The target is a surface-adhesin E family protein from Sphingomonas, possibly a single domain of it, with the sequence: MLLLAASPDAVGAWAPVGVTDSRLRVFVERSSVRVSGDRRTARVRIGSPGAIAGPIVLVYQDEEVDCRARTWRLAAYDARDADDRIVRQGKSAAAALPVVEGTIGEAVLSTVCTMAAGS

The starting design is a 64-residue minibinder: MFKNPKELAREVQDAMHGGPPEAFDELHKIHKEALKAKEKKDEKAFEKLAKKFIKLGKKYGFLA

Modelled complex:
Amino acid sequence: MLLLAASPDAVGAWAPVGVTDSRLRVFVERSSVRVSGDRRTARVRIGSPGAIAGPIVLVYQDEEVDCRARTWRLAAYDARDADDRIVRQGKSAAAALPVVEGTIGEAVLSTVCTMAAGS
Amino acid sequence: MFKNPKELAREVQDAMHGGPPEAFDELHKIHKEALKAKEKKDEKAFEKLAKKFIKLGKKYGFLA
């Protein structure tokens, strides 16, 4: 099996979070983190060397987390092709959910909640 | 089949960070209901939700 590992990001702009079970790499944009009490918002980048679905190679998720309640919600997303063009986007009114131990969602919350605010 | 509602919720949350965006609303609903089934110890609801998640994963190709 031939797997190519890449270093897709400049150090410092994107905080590495981890890898999903489906081998997608997850990052938080450091400058996007905004703090309001226990709540923080952040832009999350999810991608891989290969396609995620059809033409999509990258998904950005704007997430709201509550560092005290340990909940997260999806506020908005955009999905992009290899030319960095948005091929799908939307907003979500879905309510916050508790993070689950041992998941990428917990890792995102921990990263966002321990990060210095970039606002 | 998943062993318990926590394992189901874990798999759903992982899929929400790597699955196709088209599945988000459905995944969110399954996650929310799985947590309710865990809290109420409702095994019938858990089994129904596990089947829904598997069906969704086959439809969108994120269960392998």
């Amino acid at each position: 099996m031939l797997l190519l590992a890449a270093s897709p990001d400049a150090v410092g702009a994107w905080a590495p979070v981890g890898v999903t079970d489906s081998r997608l790499r997850v990052f938080v944009e450091r400058s996007s983190v905004r703090v309001s009490g226990d709540r923080r918002t952040a832009r999350v980048r999810i991608g891989s060397p290969g396609a995620i679905a059809g033409p999509i190679v990258l998904v950005y998720q704007d997430e709201e987390v509550d560092c005290r309640a340990r909940t997260w919600r999806l506020a908005a997303y955009d999905a992009r092709d290899a030319d960095d063009r948005i091929v799908r986007q939307g907003k979500s009114a879905a309510a916050a959910l508790p993070v689950v131990e041992g998941t990428i969602g917990e890792a995102v919350l921990s990263t966002v909640c321990t990060m210095a605010a970039g606002s | 089949m998943f062993k318990n509602p926590k394992e189901l919720a874990r798999e759903v949350q992982d899929a929400m960070h790597g699955g196709p965006p088209e599945a988000f609303d459905e995944l969110h609903k399954i996650h929310k209901e799985a947590l309710k089934a865990k809290e109420k110890k409702d095994e019938k609801a858990f089994e129904k939700l596990a089947k829904k998640f598997i069906k969704l994963g086959k439809k969108y190709g994120f269960l392998a």

Its first helix lies against the target's Trp72 and the stretch from Leu97 to Gly105, while its second reaches Leu74, Tyr77, Arg88 and the loop around Leu97. All structures and binding outcomes here are computed by a model, and none has been measured. Each design mutates the best one so far, called the parent. Mutated residues belong to the binder, and the partners they touch belong to the target.

Glu22, in the second helix, forms a salt bridge with Arg88. What does Glu22Arg do?

Prediction: The modelled interaction gets weaker, and the mutation is dropped. The model cannot place this binder reliably, so its contacts are unknown, but repulsion between the arginines is plausible.

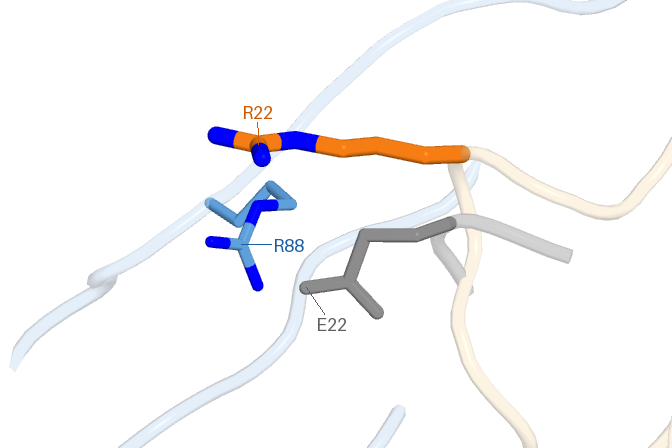
Glu22Arg beside Arg88, with the old side chain gray, the new one orange and target residues blue. Each close-up shows one of several predicted models, with close polar atoms joined by dashes; some don't hold up in repeat predictions, and the text doesn't count them.

Pro20, in the loop between these helices, only grazes Ala53. How does Pro20Leu fare?

Prediction: Predicted affinity increases greatly, and this design becomes the parent. Leucine also just grazes Ala53, so its own contacts explain little. Removing proline may let the loop settle differently: the binder's Asp14 leaves Asp21 for Thr103 and the backbone of Ile104.

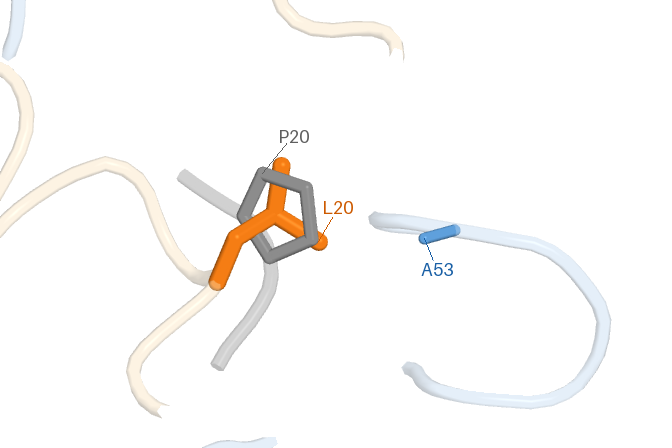
Pro20Leu beside Ala53.

Gly19, in the same loop, lightly touches Leu24, Ile46, Ile52 and Val59. What follows from Gly19Lys?

Prediction: Modelled binding is about the same, so the parent stays. Lysine merely brushes Gln61, apparently adding little, and the binder's Asp14 shifts back toward Asp21.

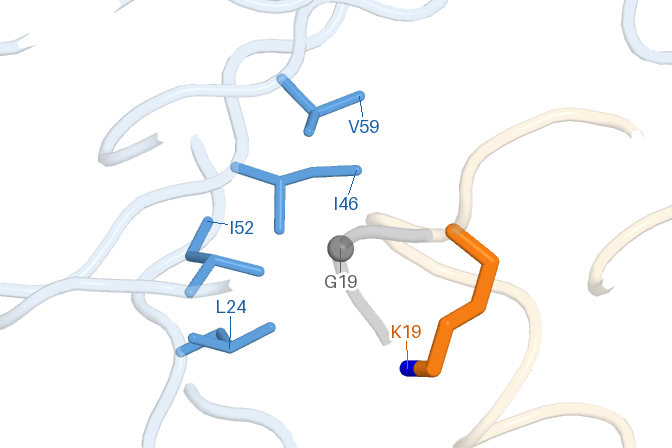
Gly19Lys with Leu24, Ile46, Ile52 and Val59.

In the first helix, Gln13 hydrogen-bonds to Thr103 and the backbone of Pro98 and Val100, while Met16 rests on Trp72 and Leu97. What about Gln13Asn with Met16Ala?

Prediction: The modelled interface deteriorates sharply. Asn13 makes none of those hydrogen bonds, and Ala16 loses Leu97. Both are probably too short, though their effects cannot be separated.

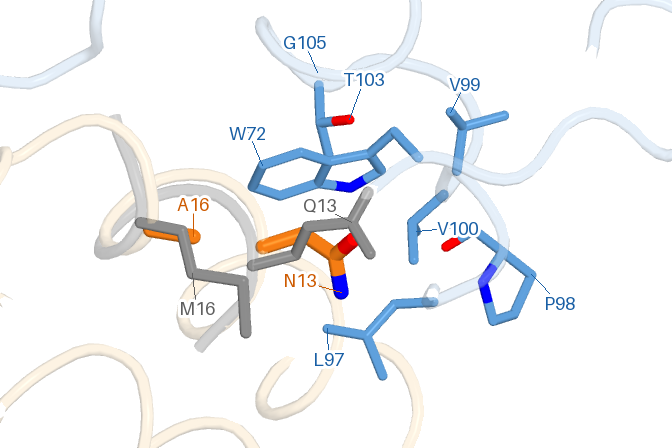
Gln13Asn and Met16Ala with Trp72, Leu97, Pro98, Val100 and Thr103.

Gly18, a loop residue, skims Leu24 and Ile52. How does Gly18Ala compare?

Prediction: It is a poorer predicted binder. Alanine makes the same faint contacts, while the binder's Asp25 loses a hydrogen bond to Ser92. The loop may need glycine's backbone freedom.

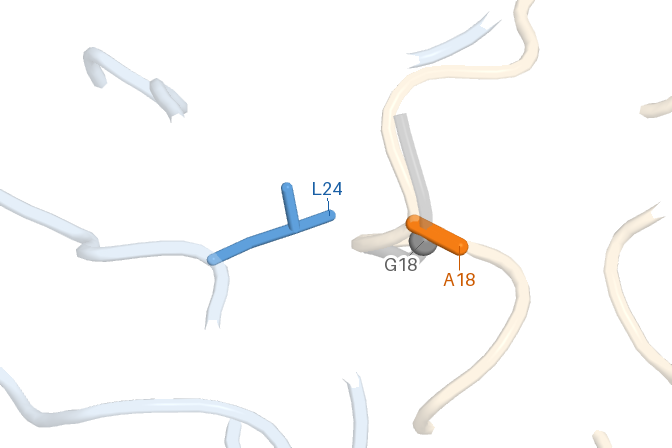
Gly18Ala beside Leu24.

Gln13 hydrogen-bonds to the target's loop, and Leu35, in the second helix, leans on Pro98. What comes of Gln13Leu with Leu35Trp?

Prediction: Predicted affinity decreases greatly. Leu13 fills the site without hydrogen bonds, and Trp35 touches both Pro98 and Val100. Extra nonpolar contact seems not to replace glutamine's bonds, although the bulky tryptophan could also contribute.

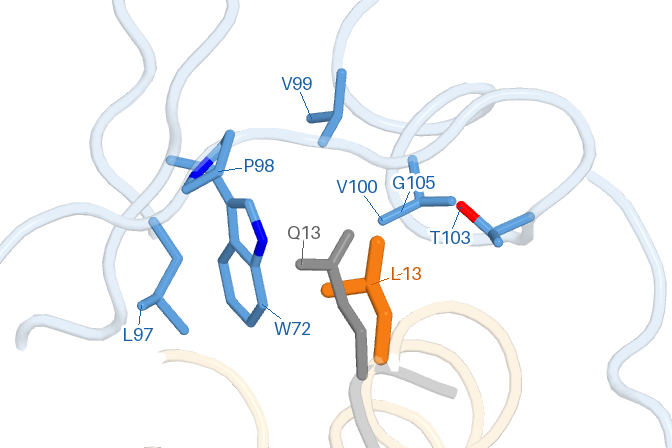
Gln13Leu with Trp72, Pro98, Val99, Val100 and Thr103.

Ala9, in the first helix, brushes Val100, and Glu22 pairs with Arg88. What is the effect of Ala9Ser with Glu22Gln?

Prediction: The pair is predicted to impair binding. Ser9 still brushes Val100, while neutral Gln22 stays against Arg88 without a salt bridge. The lost charge pairing is the likelier cause.

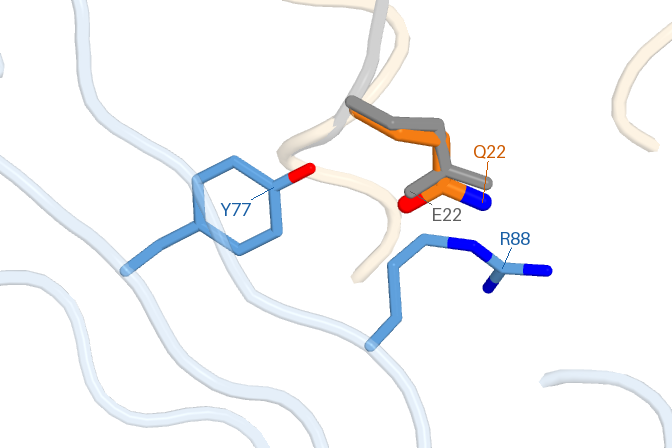
Glu22Gln with Tyr77 and Arg88.

In the second helix, Phe24 sits against Trp72, Leu74 and Ser92, and Lys32 against Leu97. How do Phe24Trp and Lys32Arg fare together?

Prediction: The modelled interaction gets weaker. Arg32 keeps Leu97, but Trp24 loses Ser92, suggesting that the larger ring fits less well.

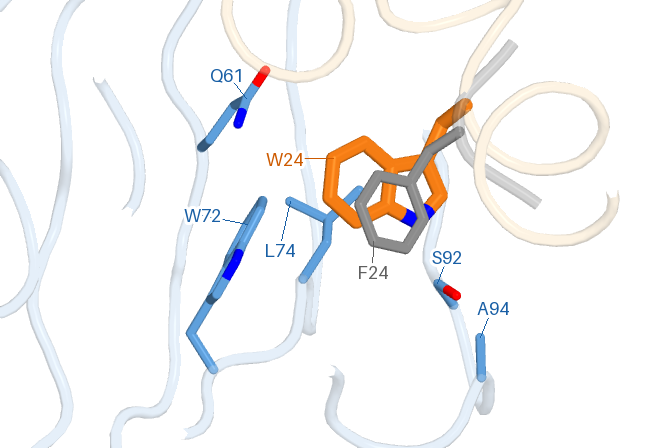
Phe24Trp with Trp72, Leu74 and Ser92.

Gln13 bonds to the loop at Pro98 and Val100, and Phe24 covers Trp72, Leu74 and Ser92. What does Gln13Leu with Phe24Met do?

Prediction: This is a much poorer predicted binder, with no trustworthy placement from which to read contacts. Giving up both a polar amide and an aromatic ring may be responsible.

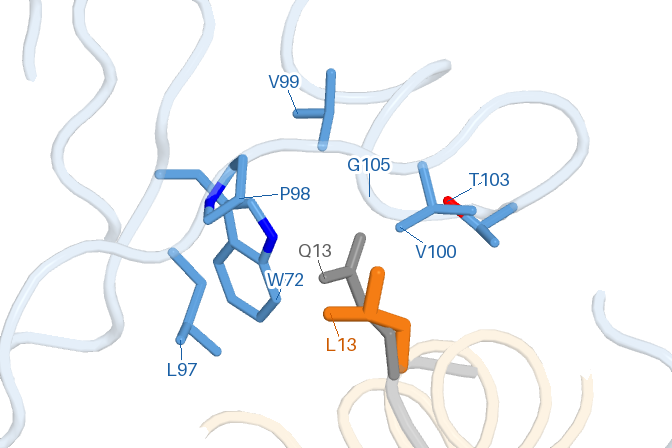
Gln13Leu with Trp72 and the stretch from Leu97 to Gly105.

In the first helix, Arg10 touches Val100, while His17 nestles among Ile46, Trp72 and Ile104 and hydrogen-bonds to Glu63. What about Arg10Lys with His17Tyr?

Prediction: Predicted affinity decreases. Lys10 touches Thr103 instead, and Tyr17 keeps the Glu63 bond while adding Gly105 and Val108. Yet the binder's Gln13 and Asp14 lose contacts, so the larger ring may displace the helix.

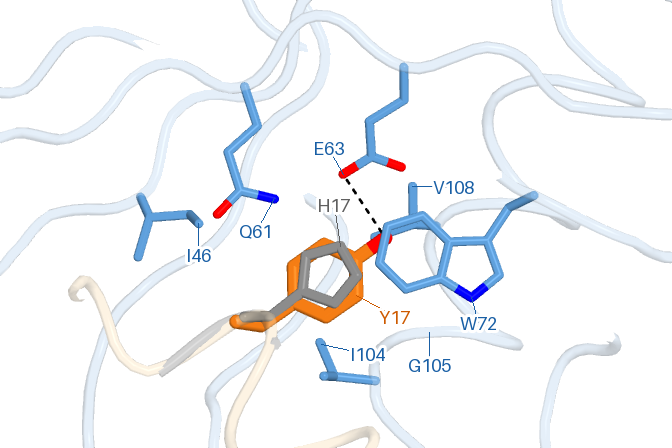
His17Tyr with Ile46, Glu63, Trp72, Ile104 and Val108.

Phe24 contacts Trp72, Leu74 and Ser92, and Leu35 contacts Pro98. What follows from Phe24Ile with Leu35Met?

Prediction: The modelled interface deteriorates markedly. Ile24 retains only Leu74, and Met35 finds no lasting partner. A branched side chain probably cannot span the surface that the ring covers.

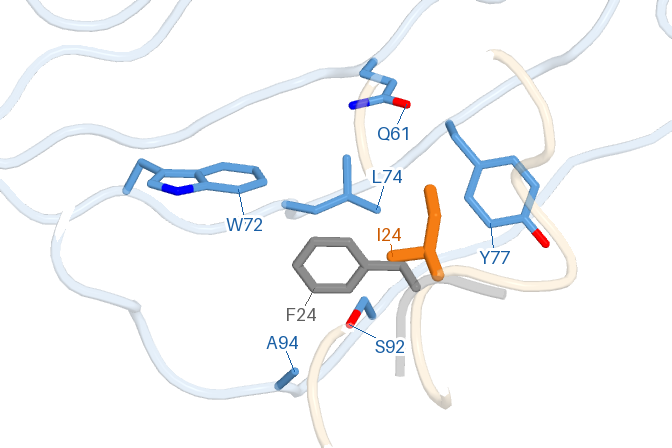
Phe24Ile with Trp72, Leu74 and Ser92.

His17 hydrogen-bonds to Glu63, and Glu22 pairs with Arg88. How does His17Arg with Glu22Gln compare?

Prediction: The modelled interaction gets far weaker. Arg17 forms a salt bridge with Glu63 but loses Ile46, and Gln22 hardly reaches Arg88. Since the earlier Glu22Gln design suffers less, arginine may fit this largely nonpolar pocket poorly.

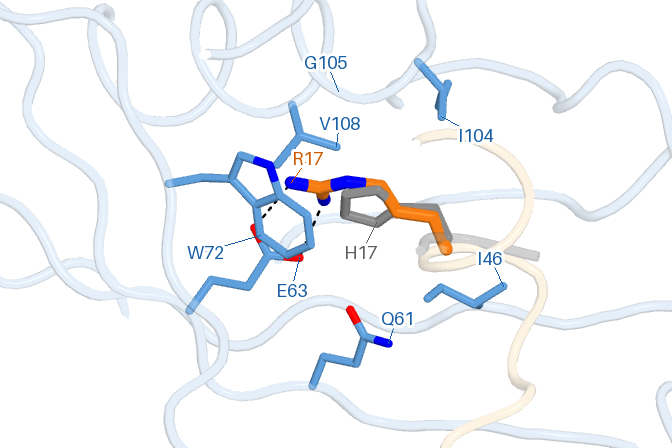
His17Arg with Ile46, Glu63, Trp72 and Ile104.

Met16 and Phe24 both touch Trp72, with Met16 also reaching Leu97 and Phe24 reaching Leu74 and Ser92. What comes of Met16Phe with Phe24Ile?

Prediction: Together they are predicted to impair binding severely. Phe16 loses Leu97, and Ile24 trades Trp72 and Ser92 for Tyr77. A ring at 16 apparently does not make up for one removed at 24.

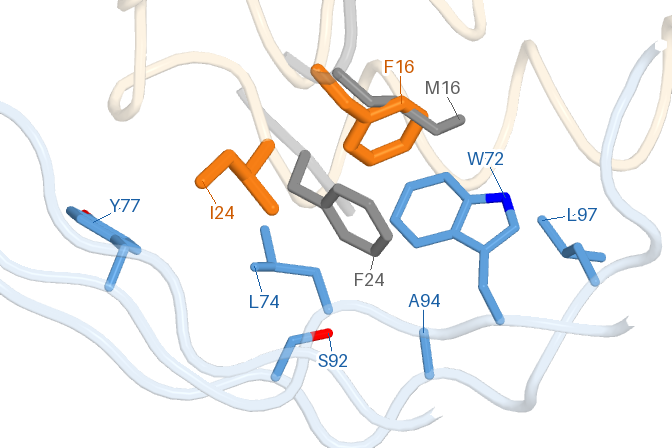
Met16Phe and Phe24Ile with Trp72, Leu74, Tyr77, Ser92 and Leu97.

Phe24 lies on Trp72, Leu74 and Ser92, while His31, further along the second helix, touches Leu97. What does Phe24Tyr with His31Phe do?

Prediction: The modelled interface improves, and both mutations enter the parent. Tyr24 keeps those contacts and adds a hydrogen bond to the backbone of Leu74. Phe31 spreads over nonpolar Leu97, Pro98 and Val100. Either or both could account for the gain.

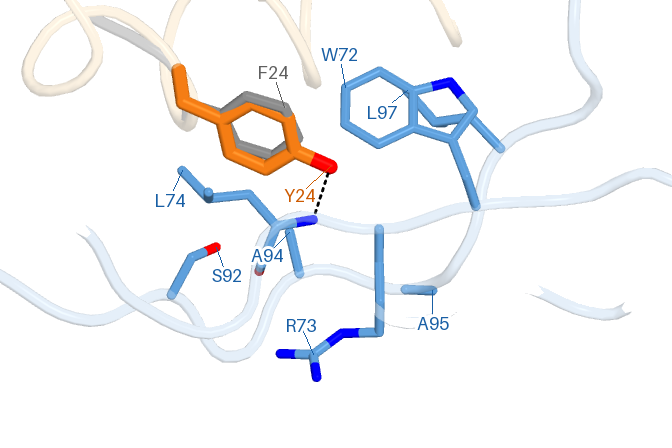
Phe24Tyr with Trp72, Leu74 and Ser92.

In the first helix, Lys6 now has no lasting partner, while Asp14 touches Thr103 and bonds to the backbone of Ile104, close to the negative Asp21. How does Lys6Leu with Asp14Asn fare?

Prediction: Predicted affinity increases, making this the new parent. Leu6 only skims Val100. Asn14 preserves the aspartate's contacts without its charge, so relief of repulsion is a likely reason, though neither mutation is tested alone.

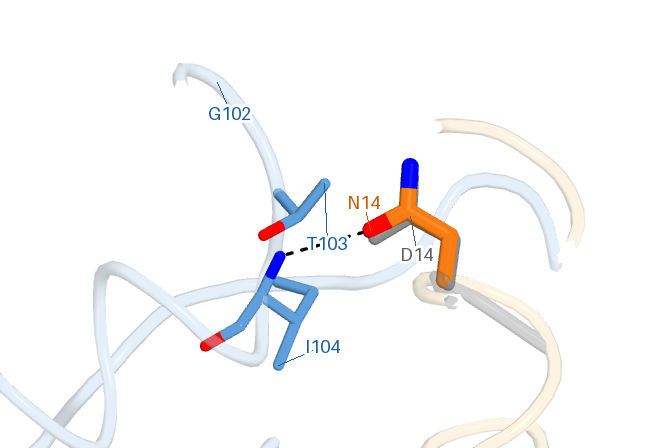
Asp14Asn with Gly102, Thr103 and Ile104.

Gln13 hydrogen-bonds to Pro98, Val100 and Thr103, and Tyr24 to Leu74. What is the effect of Gln13Met with Tyr24Val?

Prediction: The design is a poorer predicted binder. Met13 lies along the loop without hydrogen bonds, and Val24 keeps only nonpolar contact with Leu74. Both losses probably matter.

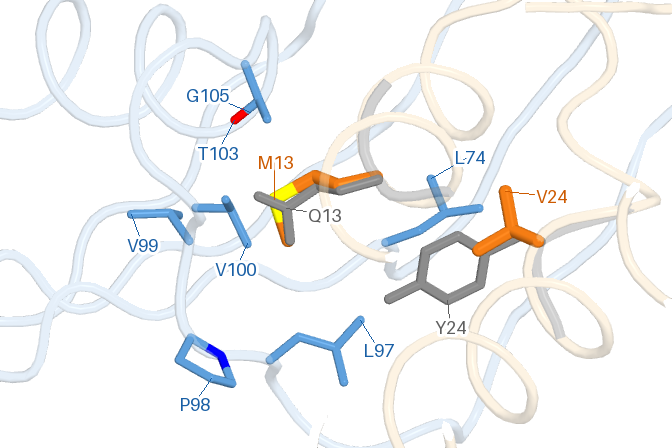
Gln13Met and Tyr24Val with Leu74, Pro98, Val100 and Thr103.

In the second helix, His28 touches Ala94 and Leu97 and bonds to the backbone of Ala95, while Phe31 covers Leu97, Pro98 and Val100. What about His28Gln with Phe31Asn?

Prediction: The modelled interaction gets weaker. Gln28 keeps the hydrogen bond but loses Ala94, and Asn31 reaches only Leu97. Rings seem to cover this nonpolar loop better than amides do.

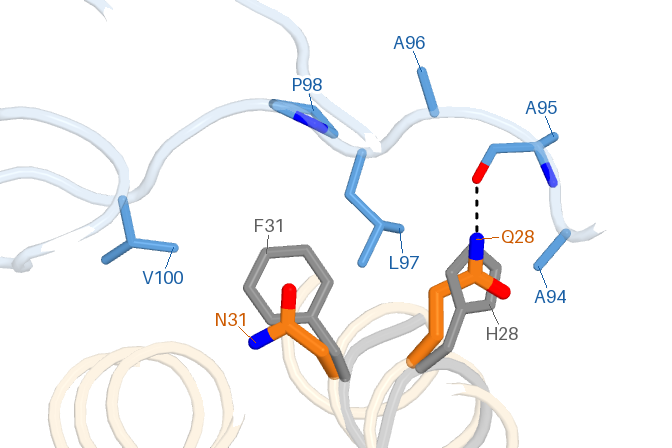
His28Gln and Phe31Asn with Ala94, Ala95, Leu97, Pro98 and Val100.

Arg10 now touches Val100 and Thr103 and bonds to the backbone of Glu101. Pro21, opening the second helix, rests on Val59, Gln61 and Tyr77. What follows from Arg10Ser with Pro21Asp?

Prediction: Predicted affinity decreases steeply. Ser10 hardly reaches the target. Asp21 of the binder gains a salt bridge with Arg88 but leaves Val59 and Gln61, and the binder's Met16 loses its backbone bond to Gln61. The new charge pair apparently cannot offset these losses.

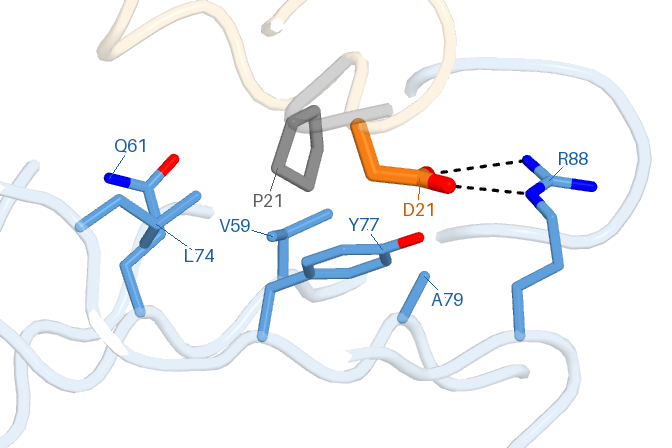
Pro21Asp with Val59, Gln61, Tyr77 and Arg88.

Leu35 leans on Pro98. How does Leu35Ile compare?

Prediction: Modelled binding is essentially unchanged, and the parent is kept. Isoleucine makes no lasting contact, suggesting that this position contributes little.

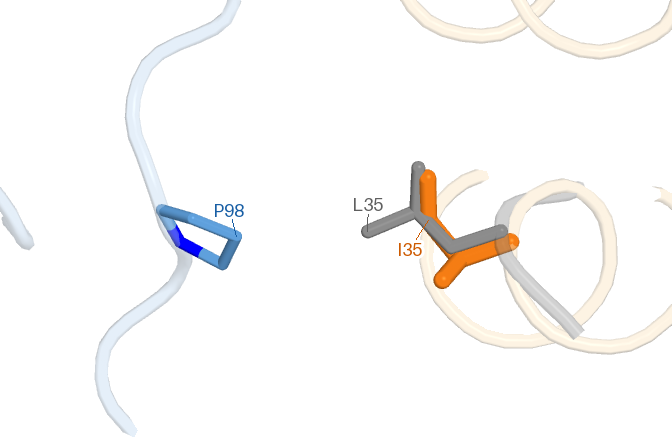
Leu35Ile beside Pro98.

The best design overall carries Lys6Leu, Asp14Asn, Pro20Leu, Phe24Tyr and His31Phe. It is a far better predicted binder than the start, with a confidently modelled interface: MFKNPLELAREVQNAMHGGLPEAYDELHKIFKEALKAKEKKDEKAFEKLAKKFIKLGKKYGFLA

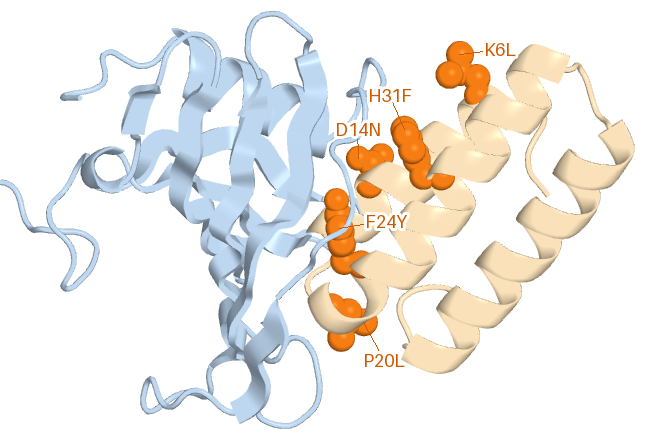
The final complex, with the target pale blue, the binder pale orange and side chains that differ from the start as orange spheres.

The predictions favor a binder that covers the target's Trp72, Leu74 and Leu97 while hydrogen-bonding to exposed backbone nearby, though many preferences rest on paired mutations. In the first helix, they favor long Arg10 and Gln13 for backbone bonds, neutral Asn14 near the target's Asp21, flexible Met16 across Trp72 and Leu97, and compact His17 at Glu63. The connecting loop does best with glycine at 18 and leucine at 20. In the second helix, they favor Pro21 against Val59 and Tyr77, negative Glu22 facing Arg88, and rings at Tyr24, His28 and Phe31. Positions 19 and 35 tolerate the single mutations tried.

The predictions argue against shortening residue 13 or making it nonpolar, enlarging 17, removing or reversing the charge at 22, and placing tryptophan or a nonaromatic residue at 24. Added contacts or salt bridges appear to be a poor trade when they cost existing hydrogen bonds or close packing.